# Editing a nanobody against a bacterial DUF3108 protein

The starting design is a 119-residue nanobody that sits against the strands and loops of a bacterial DUF3108 domain-containing protein, possibly a single domain of it. All structures and binding changes described here are computational predictions, not observations.

Target sequence: MNFFGTVILKVIGKEKIAGREGFVCQLFQPDEEDKMIAEWIIDPDLALPLRIKIFGDNELQVQIELVKYMQY

Starting nanobody: QVQLVESGGGLVQAGGSLRLSCAASGSIFSISILGWYRQAPGKQRELVAAIAPDGSTTYADSVKGRFTISRDNAKNTVYLQMNSLKPGDTAVYYCNLIYPSPSRLDLYWGQGTQVTVSS

Folding the sequences together gives this model.
């Protein structure tokens, strides 16, 4: 038995942030598919999020965004 | 947990074609981002192609028009069709699965399959 529910992941397109392209991934509760709980922009080259948004009660609570990525 | 097993690598002449396959275990394949990466000796690993659950794709510039990524969710398998191969495509090719969750990014890697393109 899984005590933790799964989320529903929808990929809705691609977006560029700081010169890098990522997949826009929206996450929803399984039983409330019209209520988004998070949005990630995932750069598959880095395997890292370029932006994370977290929502509570349909309001943006947290946003973290990559400002600059440099490879030496 | 997810295990990824690549197959289809080998030796091929320049101009030839290969199709790589990567079979995944587990239940999250159809909702995950799948990718192919490659690493040649002495070089950094690089993204070759990625495909999202909605079917959208991204390709490295060096392979656009020659390589095609695809997925079969019924078989939990992602493919890389490689056409017009060049010696510069010689590398170990790795399959990767990315699953974002509200709290973390889960990453899974295969063991790799060698592709060698002779001139």
């Amino acid at each position: 038995m899984n005590f933790f529910g799964t989320v529903i992941l929808k990929v809705i397109g691609k977006e560029k942030i700081a010169g890098r392209e990522g997949f826009v991934c929206q996450l929803f509760q399984p039983d409330e598919e019209d209520k988004m709980i998070a949005e990630w922009i995932i750069d598959p080259d880095l395997a890292l999020p370029l932006r994370i948004k977290i929502f509570g009660d349909n309001e943006l609570q947290v946003q973290i965004e990559l400002v600059k990525y440099m490879q030496y | 947990q997810v295990q990824l097993v690549e197959s289809g690598g080998g030796l091929v002449q320049a101009g030839g074609s290969l199709r790589l396959s990567c079979a995944a275990s587990g239940s999250i394949f159809s909702i995950s981002i799948l990718g192919w990466y490659r690493q040649a000796p002495g070089k950094q690993r690089e993204l070759v192609a990625a495909i999202a659950p909605d079917g959208s794709t991204t390709y490295a510039d060096s392979v656009k028009g020659r390589f095609t990524i695809s997925r079969d969710n019924a078989k939990n398998t992602v493919y890389l069709q490689m056409n017009s191969l060049k010696p510069g495509d010689t590398a170990v090719y790795y399959c990767n699965l990315i699953y974002p969750s509200p709290s973390r990014l889960d990453l899974y890697w295969g063991q790799g399959t060698q592709v060698t393109v002779s001139s």

Numbering is sequential along each chain, not by an antibody scheme. The nanobody's CDR2 covers target Val11 and Phe23, while CDR1 Ile33 meets target Phe23 and Ile42. CDR3 lies across a hydrophobic surface that includes target Trp40, Ile42 and Ala47, and framework Tyr37 hydrogen-bonds to the backbone of target Pro44. All edits are to the nanobody, each round starting from the best design so far.

## 1. I31S+S101T

I31S+S101T is predicted to boost binding and is carried forward. Like the isoleucine before it, CDR1 Ser31 only grazes target Leu9, now along with Val7. CDR3 Thr101 keeps the hydrogen bond to target Trp40, which uses the nanobody's backbone and so needs no particular side chain. Nanobody Ser56 gains contact with target Phe23, and Pro100 with target Leu27. Neither edit can be credited alone.

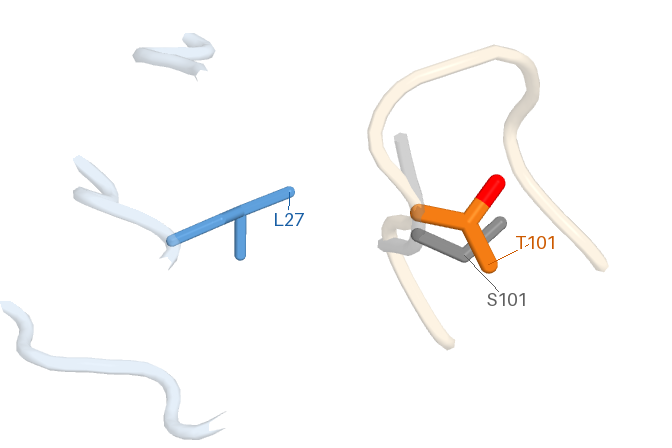
S101T near target Leu27, with the old side chain gray, the new one orange and target residues blue. Here and below, any dashes link polar atoms that lie close in one sampled model; some don't hold up in repeat predictions, and the text doesn't count them.

## 2. D54G+R104N+L107P

With D54G+R104N+L107P, predicted affinity decreases, and the edits are dropped. Previously, nanobody Asp54 rested against target Val11, Arg104 brushed Trp40 and Leu107 covered Ala47. The variant cannot be placed reliably, so its contacts are unknown, but glycine and proline may both disturb the loop backbones.

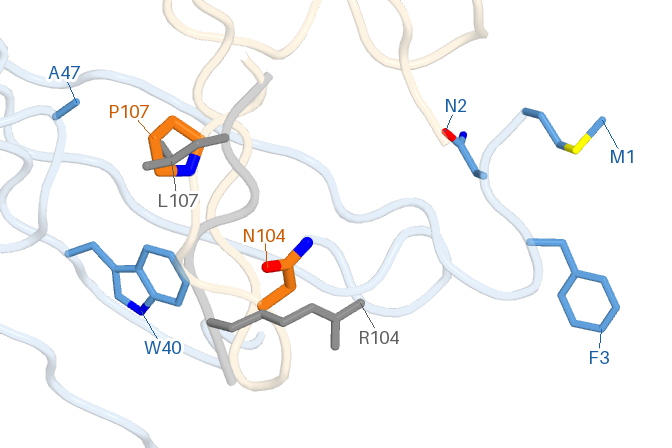
R104N and L107P with target Phe3, Trp40 and Ala47.

## 3. S31T+S56G+L107S

S31T+S56G+L107S is predicted to diminish binding sharply and is discarded. No dependable pose emerges. The edit at peripheral position 31 is conservative, whereas the others remove or shorten side chains that met target Phe23 and Ala47, a possible source of the loss.

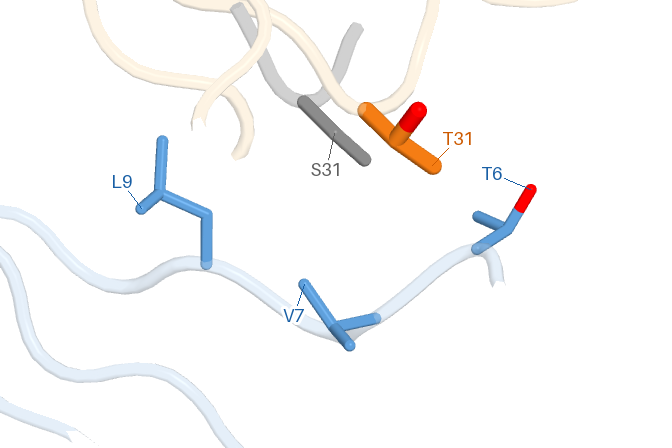
S31T beside target Thr6, Val7 and Leu9.

## 4. S56T+L105F

S56T+L105F gives a poorer predicted binder and is not kept. Nanobody Ser56 lay against target Phe23, and Leu105 among target Trp40, Ile42, Leu48 and Pro49. Both replacements are chemically reasonable for hydrophobic neighbors, and with the pose uncertain, the contacts offer no explanation.

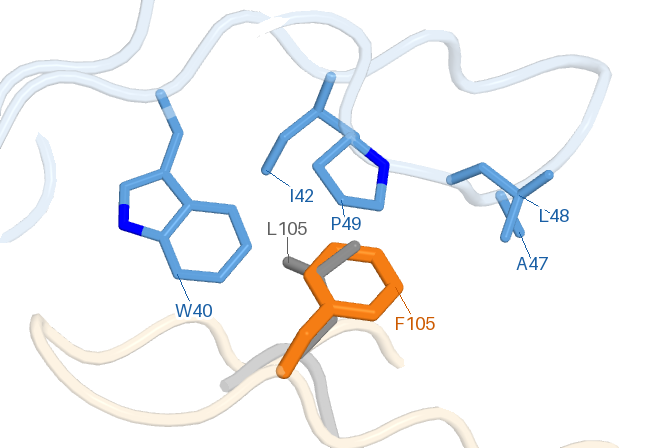
L105F among target Trp40, Ile42, Leu48 and Pro49.

## 5. P100V+P102V+L105F

P100V+P102V+L105F is predicted to bind worse and is set aside. Nanobody Pro100 touched target Leu9, Leu27, Trp40 and Ile42, while Pro102 reached Val7 and Ile37. Valine preserves their hydrophobicity, but losing both rings may loosen CDR3. The new placement, including that of Phe105, is unresolved.

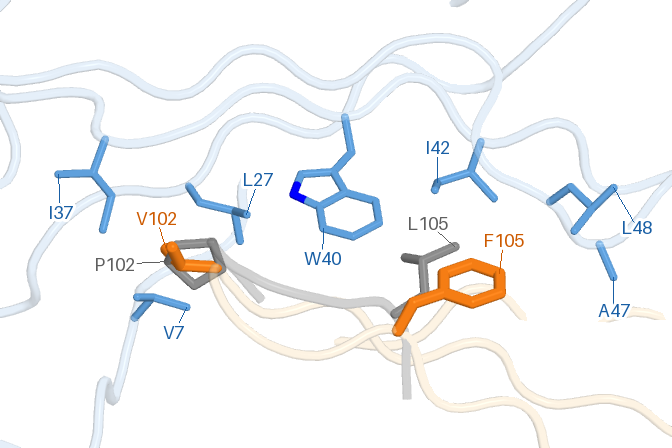
L105F and P102V with target Val7, Ile37, Trp40 and Ile42.

## 6. I33W+T57D

Predicted affinity decreases steeply with I33W+T57D, which is rejected. Nanobody Ile33 fitted against target Phe23 and Ile42, and the backbone of Thr57 bonded to target Lys14. Tryptophan may be too bulky here, though there is no trustworthy pose to confirm it.

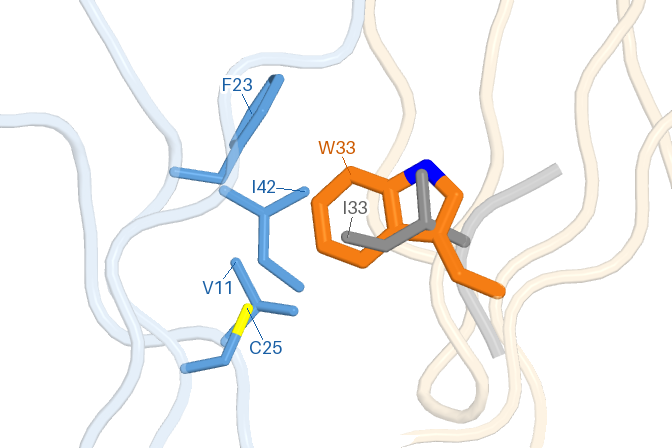
I33W near target Val11, Phe23, Cys25 and Ile42.

## 7. P100Y+S103K+L107H

P100Y+S103K+L107H is a much poorer predicted binder and goes no further. Its binding mode is unclear. Nanobody Ser103 only skimmed target Trp40, so the likelier liabilities are the large, partly polar rings replacing Pro100 on the hydrophobic surface and Leu107 over target Ala47.

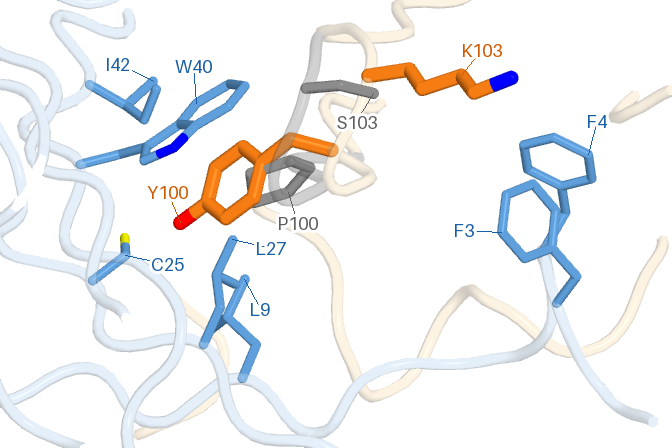
P100Y and S103K with target Phe3, Leu27, Trp40 and Ile42.

## 8. P100Y+P102L+L105Q

P100Y+P102L+L105Q is predicted to diminish binding, so the round 1 design stays. The edits remove both interface prolines from CDR3 and put a polar amide where Leu105 met target Trp40 and Leu48. Either could be costly, but the variant has no reliable pose.

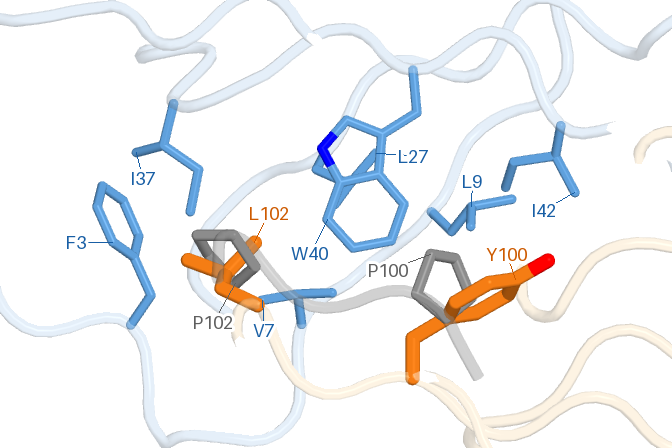
P100Y and P102L with target Val7, Leu27, Ile37 and Trp40.

## 9. I33H+Y99S+R104K

I33H+Y99S+R104K is predicted to bind far worse and is abandoned. Histidine brings polarity to the nanobody's contact with target Phe23 and Ile42, and serine removes the ring that leaned on target Val7. These seem more consequential than exchanging basic residues at 104, although the pose is uncertain.

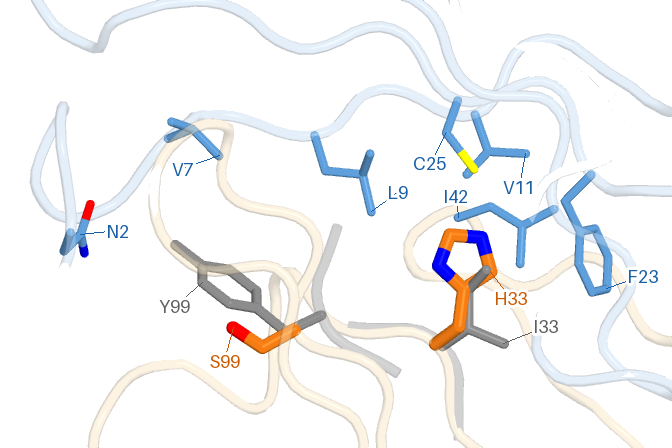
I33H and Y99S laid onto the earlier design's pose, near target Val7, Phe23 and Ile42.

## 10. A52L+L107G

A52L+L107G greatly decreases predicted affinity and is not retained. Nanobody Ala52 faced target Val11 and Phe23, where branched leucine may fit awkwardly, while glycine leaves no side chain to meet target Ala47. Without a credible pose, both explanations are tentative.

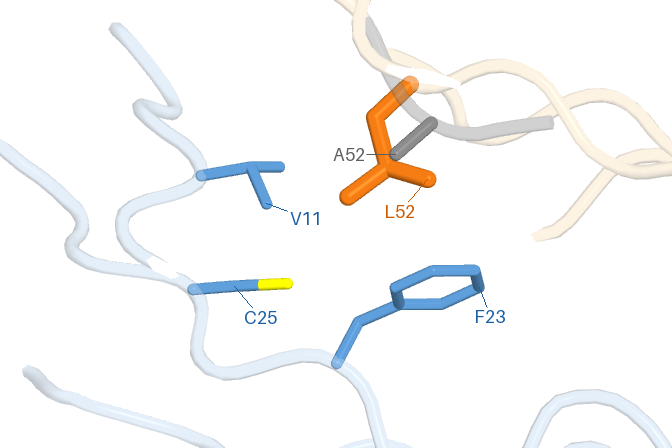
A52L facing target Val11, Phe23 and Cys25.

## 11. A52F+P100L+L105F

A52F+P100L+L105F is predicted to boost binding greatly and becomes the best design so far. Nanobody Phe52 retains target Val11 and Phe23 and extends to Cys25, suggesting room for a flat ring. Leu100 keeps target Trp40 and Ile42 but releases Leu9 and Leu27. Phe105 has the same partners as the leucine it replaces.

Nearby, nanobody Asp54 gains a hydrogen bond to the backbone of target Val11. Ile33 trades target Phe23 for Leu9, Ser56 trades Phe23 for Val11, and Ala50 leaves Pro44. Since L105F also appears in losing rounds 4 and 5, the gain belongs to the combination.

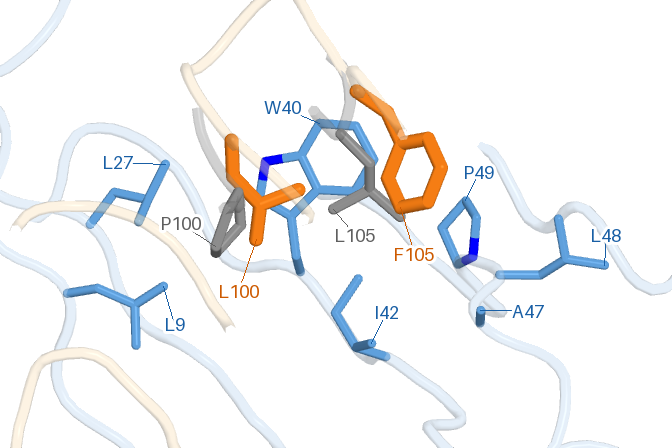
L105F and P100L with target Trp40, Ile42, Leu48 and Pro49.

## 12. F52I+D54A+F105M

F52I+D54A+F105M is predicted to bind much worse and is dropped. It cannot be positioned with confidence. Both newly added rings are gone, as is the carboxylate available to bond with the backbone of target Val11. Hydrophobicity alone appears insufficient at these positions.

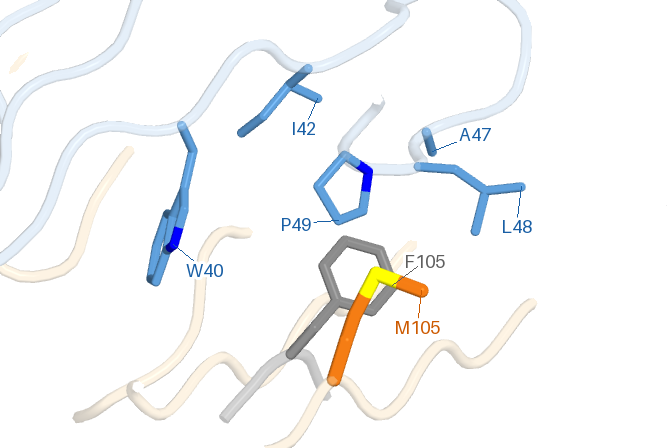
F105M among target Trp40, Ile42, Leu48 and Pro49.

## 13. S31G+T58F

S31G+T58F is a far poorer predicted binder and is discarded. Nanobody Gly31 loses serine's faint contact with target Gly5 to Val7. Phe58 keeps target Phe23 but exchanges Pro44 for Lys14. Although Leu100 gains target Leu27, packing is lost between nanobody Ile33 and target Ile42, Leu47 and Asp45, and Asp54 and Val11. The larger ring may be displacing the interface.

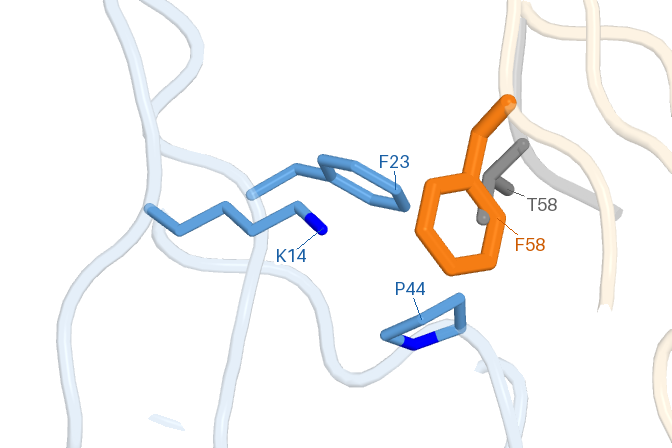
T58F with target Lys14, Phe23 and Pro44.

## 14. S56T+L107N

Predicted affinity increases with S56T+L107N, and both edits are kept. Nanobody Thr56 touches target Phe23 as well as Val11, plausibly through its extra methyl group. Asn107 replaces leucine's nonpolar contact with a hydrogen bond to the backbone of target Ala47. Its amide may offer a geometry that earlier replacements lacked. S56T was part of losing round 4, so any benefit may depend on context.

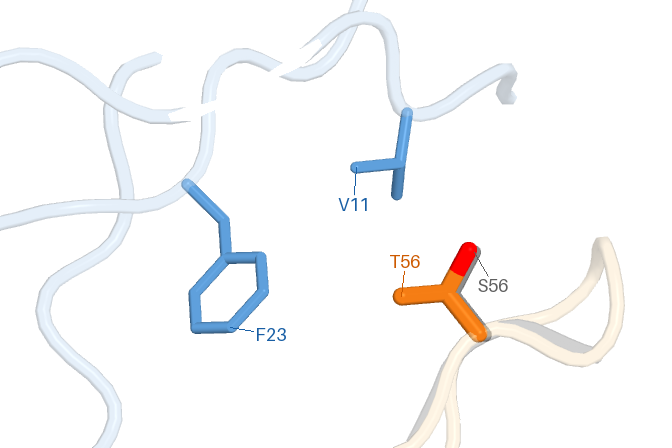
S56T against target Val11 and Phe23.

## 15. P53A+D54R+L100E

P53A+D54R+L100E is predicted to diminish binding severely and is rejected. Nanobody Pro53 met target Leu9, Asp54 bonded to the Val11 backbone, and Leu100 covered Trp40 and Ile42. The pose is unreliable, but reversing the charge at 54 and burying a carboxylate at 100 are both plausible penalties.

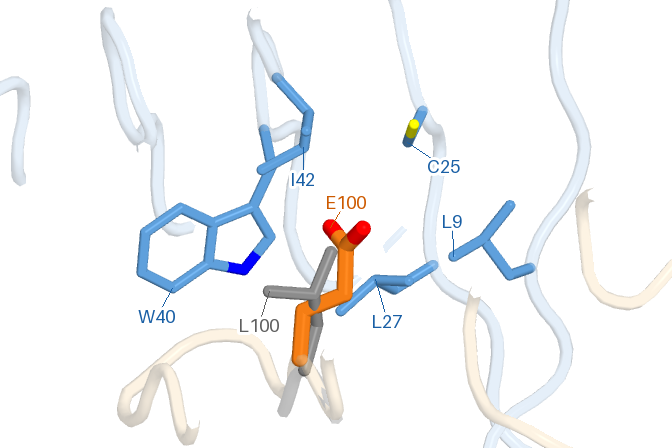
L100E laid onto the earlier design's pose, near target Leu27, Trp40 and Ile42.

## 16. Y99T+R104V+F105L

Y99T+R104V+F105L is predicted to bind worse and is not adopted. Nanobody Thr99 loses tyrosine's hydrogen bond to the backbone of target Gly5, and Leu105 keeps target Trp40 and Pro49 but not Ile42 or Leu48. Position 104 stays marginal. Nanobody Pro102 gains a backbone bond to target Trp40 but leaves Ala38, and Tyr37 leaves target Ala47. The shorter side chains apparently lack the necessary reach.

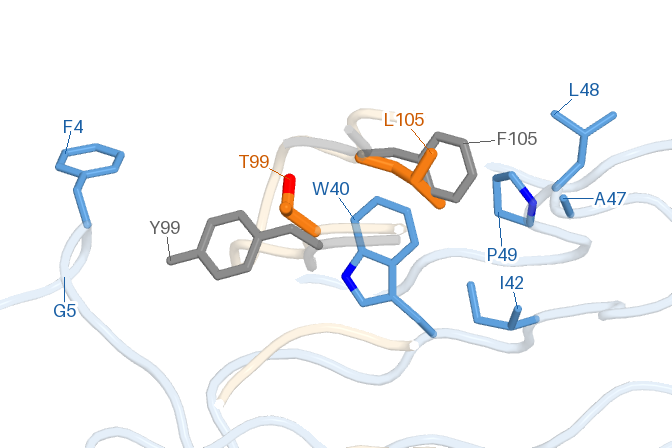
F105L and Y99T with target Gly5, Trp40, Ile42 and Leu48.

## 17. L100G+P102I

L100G+P102I causes a large decrease in predicted affinity and is set aside. Nanobody Gly100 only brushes target Val7, Leu27 and Trp40, losing leucine's hold on Trp40 and Ile42. Ile102 meets target Ile54 instead of Phe3, Ile37 and Ala38. The backbone bond from Thr101 to target Trp40 also disappears, suggesting that these flanking residues hold the loop in place.

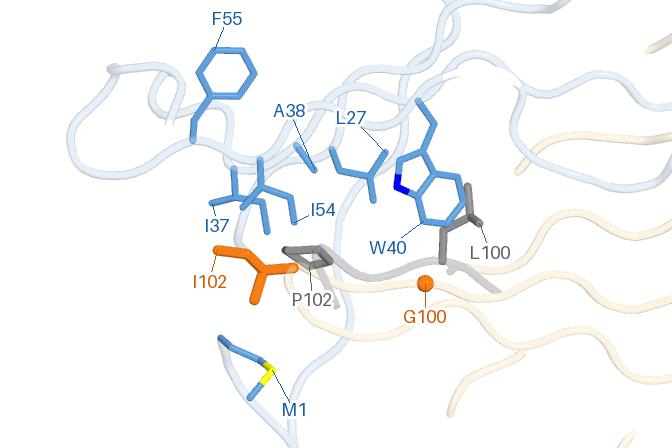
P102I and L100G with target Leu27, Ile37, Trp40 and Ile54.

## 18. N96I+R104M

N96I+R104M is a poorer predicted binder and is not kept. Before and after, nanobody positions 96 and 104 make only glancing contact with target Ala47 and Trp40, respectively. However, framework Tyr37 and Trp109 both lose contact with target Ala47, so the cost may be indirect.

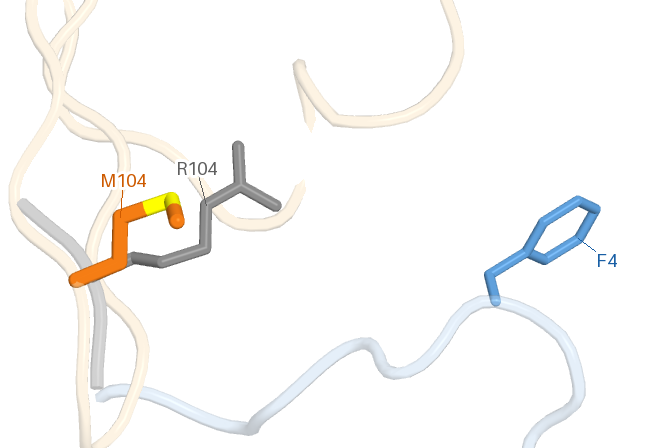
R104M near target Phe4.

## What the target wants from a binder

The best design overall comes from round 14. It carries I31S+A52F+S56T+P100L+S101T+L105F+L107N and is predicted to bind far better than the start, with a confidently modelled interface.

Final nanobody: QVQLVESGGGLVQAGGSLRLSCAASGSIFSSSILGWYRQAPGKQRELVAAIFPDGTTTYADSVKGRFTISRDNAKNTVYLQMNSLKPGDTAVYYCNLIYLTPSRFDNYWGQGTQVTVSS

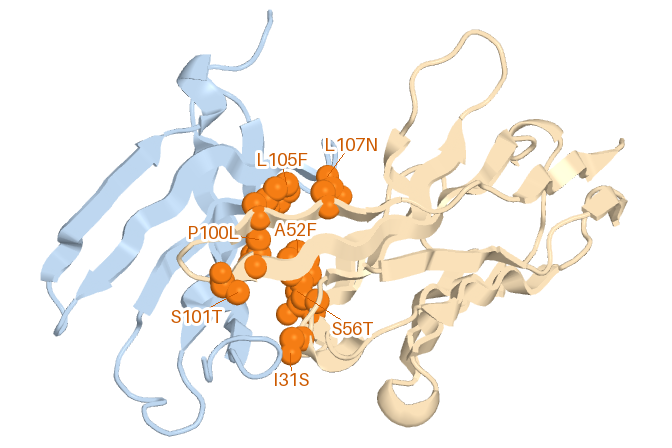
The whole final complex, with the target pale blue, the nanobody pale orange and side chains that differ from the start as orange spheres.

The predictions favor shape-matched coverage of two hydrophobic patches, although edits always came in groups, so individual preferences are inferred. Around target Val11, Phe23 and Cys25, they favor aromatic Phe52 supported by compact Thr56 and Thr58. Around target Trp40, Ile42, Leu48 and Pro49, they favor aliphatic Leu100 together with aromatic Phe105. Nanobody Ile33 bridges target Leu9 and Ile42, and rigid Pro102 meets target Phe3, Ile37 and Ala38.

Hydrogen bonds to the target's backbone complete the fit: nanobody Tyr37 to Pro44, Asp54 to Val11, Tyr99 to Gly5 and Asn107 to Ala47. The backbone of Thr101 also bonds to target Trp40.

The predictions disfavor variants with large rings at nanobody positions 33 or 58, branched aliphatic residues at 52, glycine, glutamate or tyrosine at 100, or replacements for Asp54, Tyr99 or Pro102. Added hydrophobicity at the marginal positions 96 and 104 brings no predicted benefit.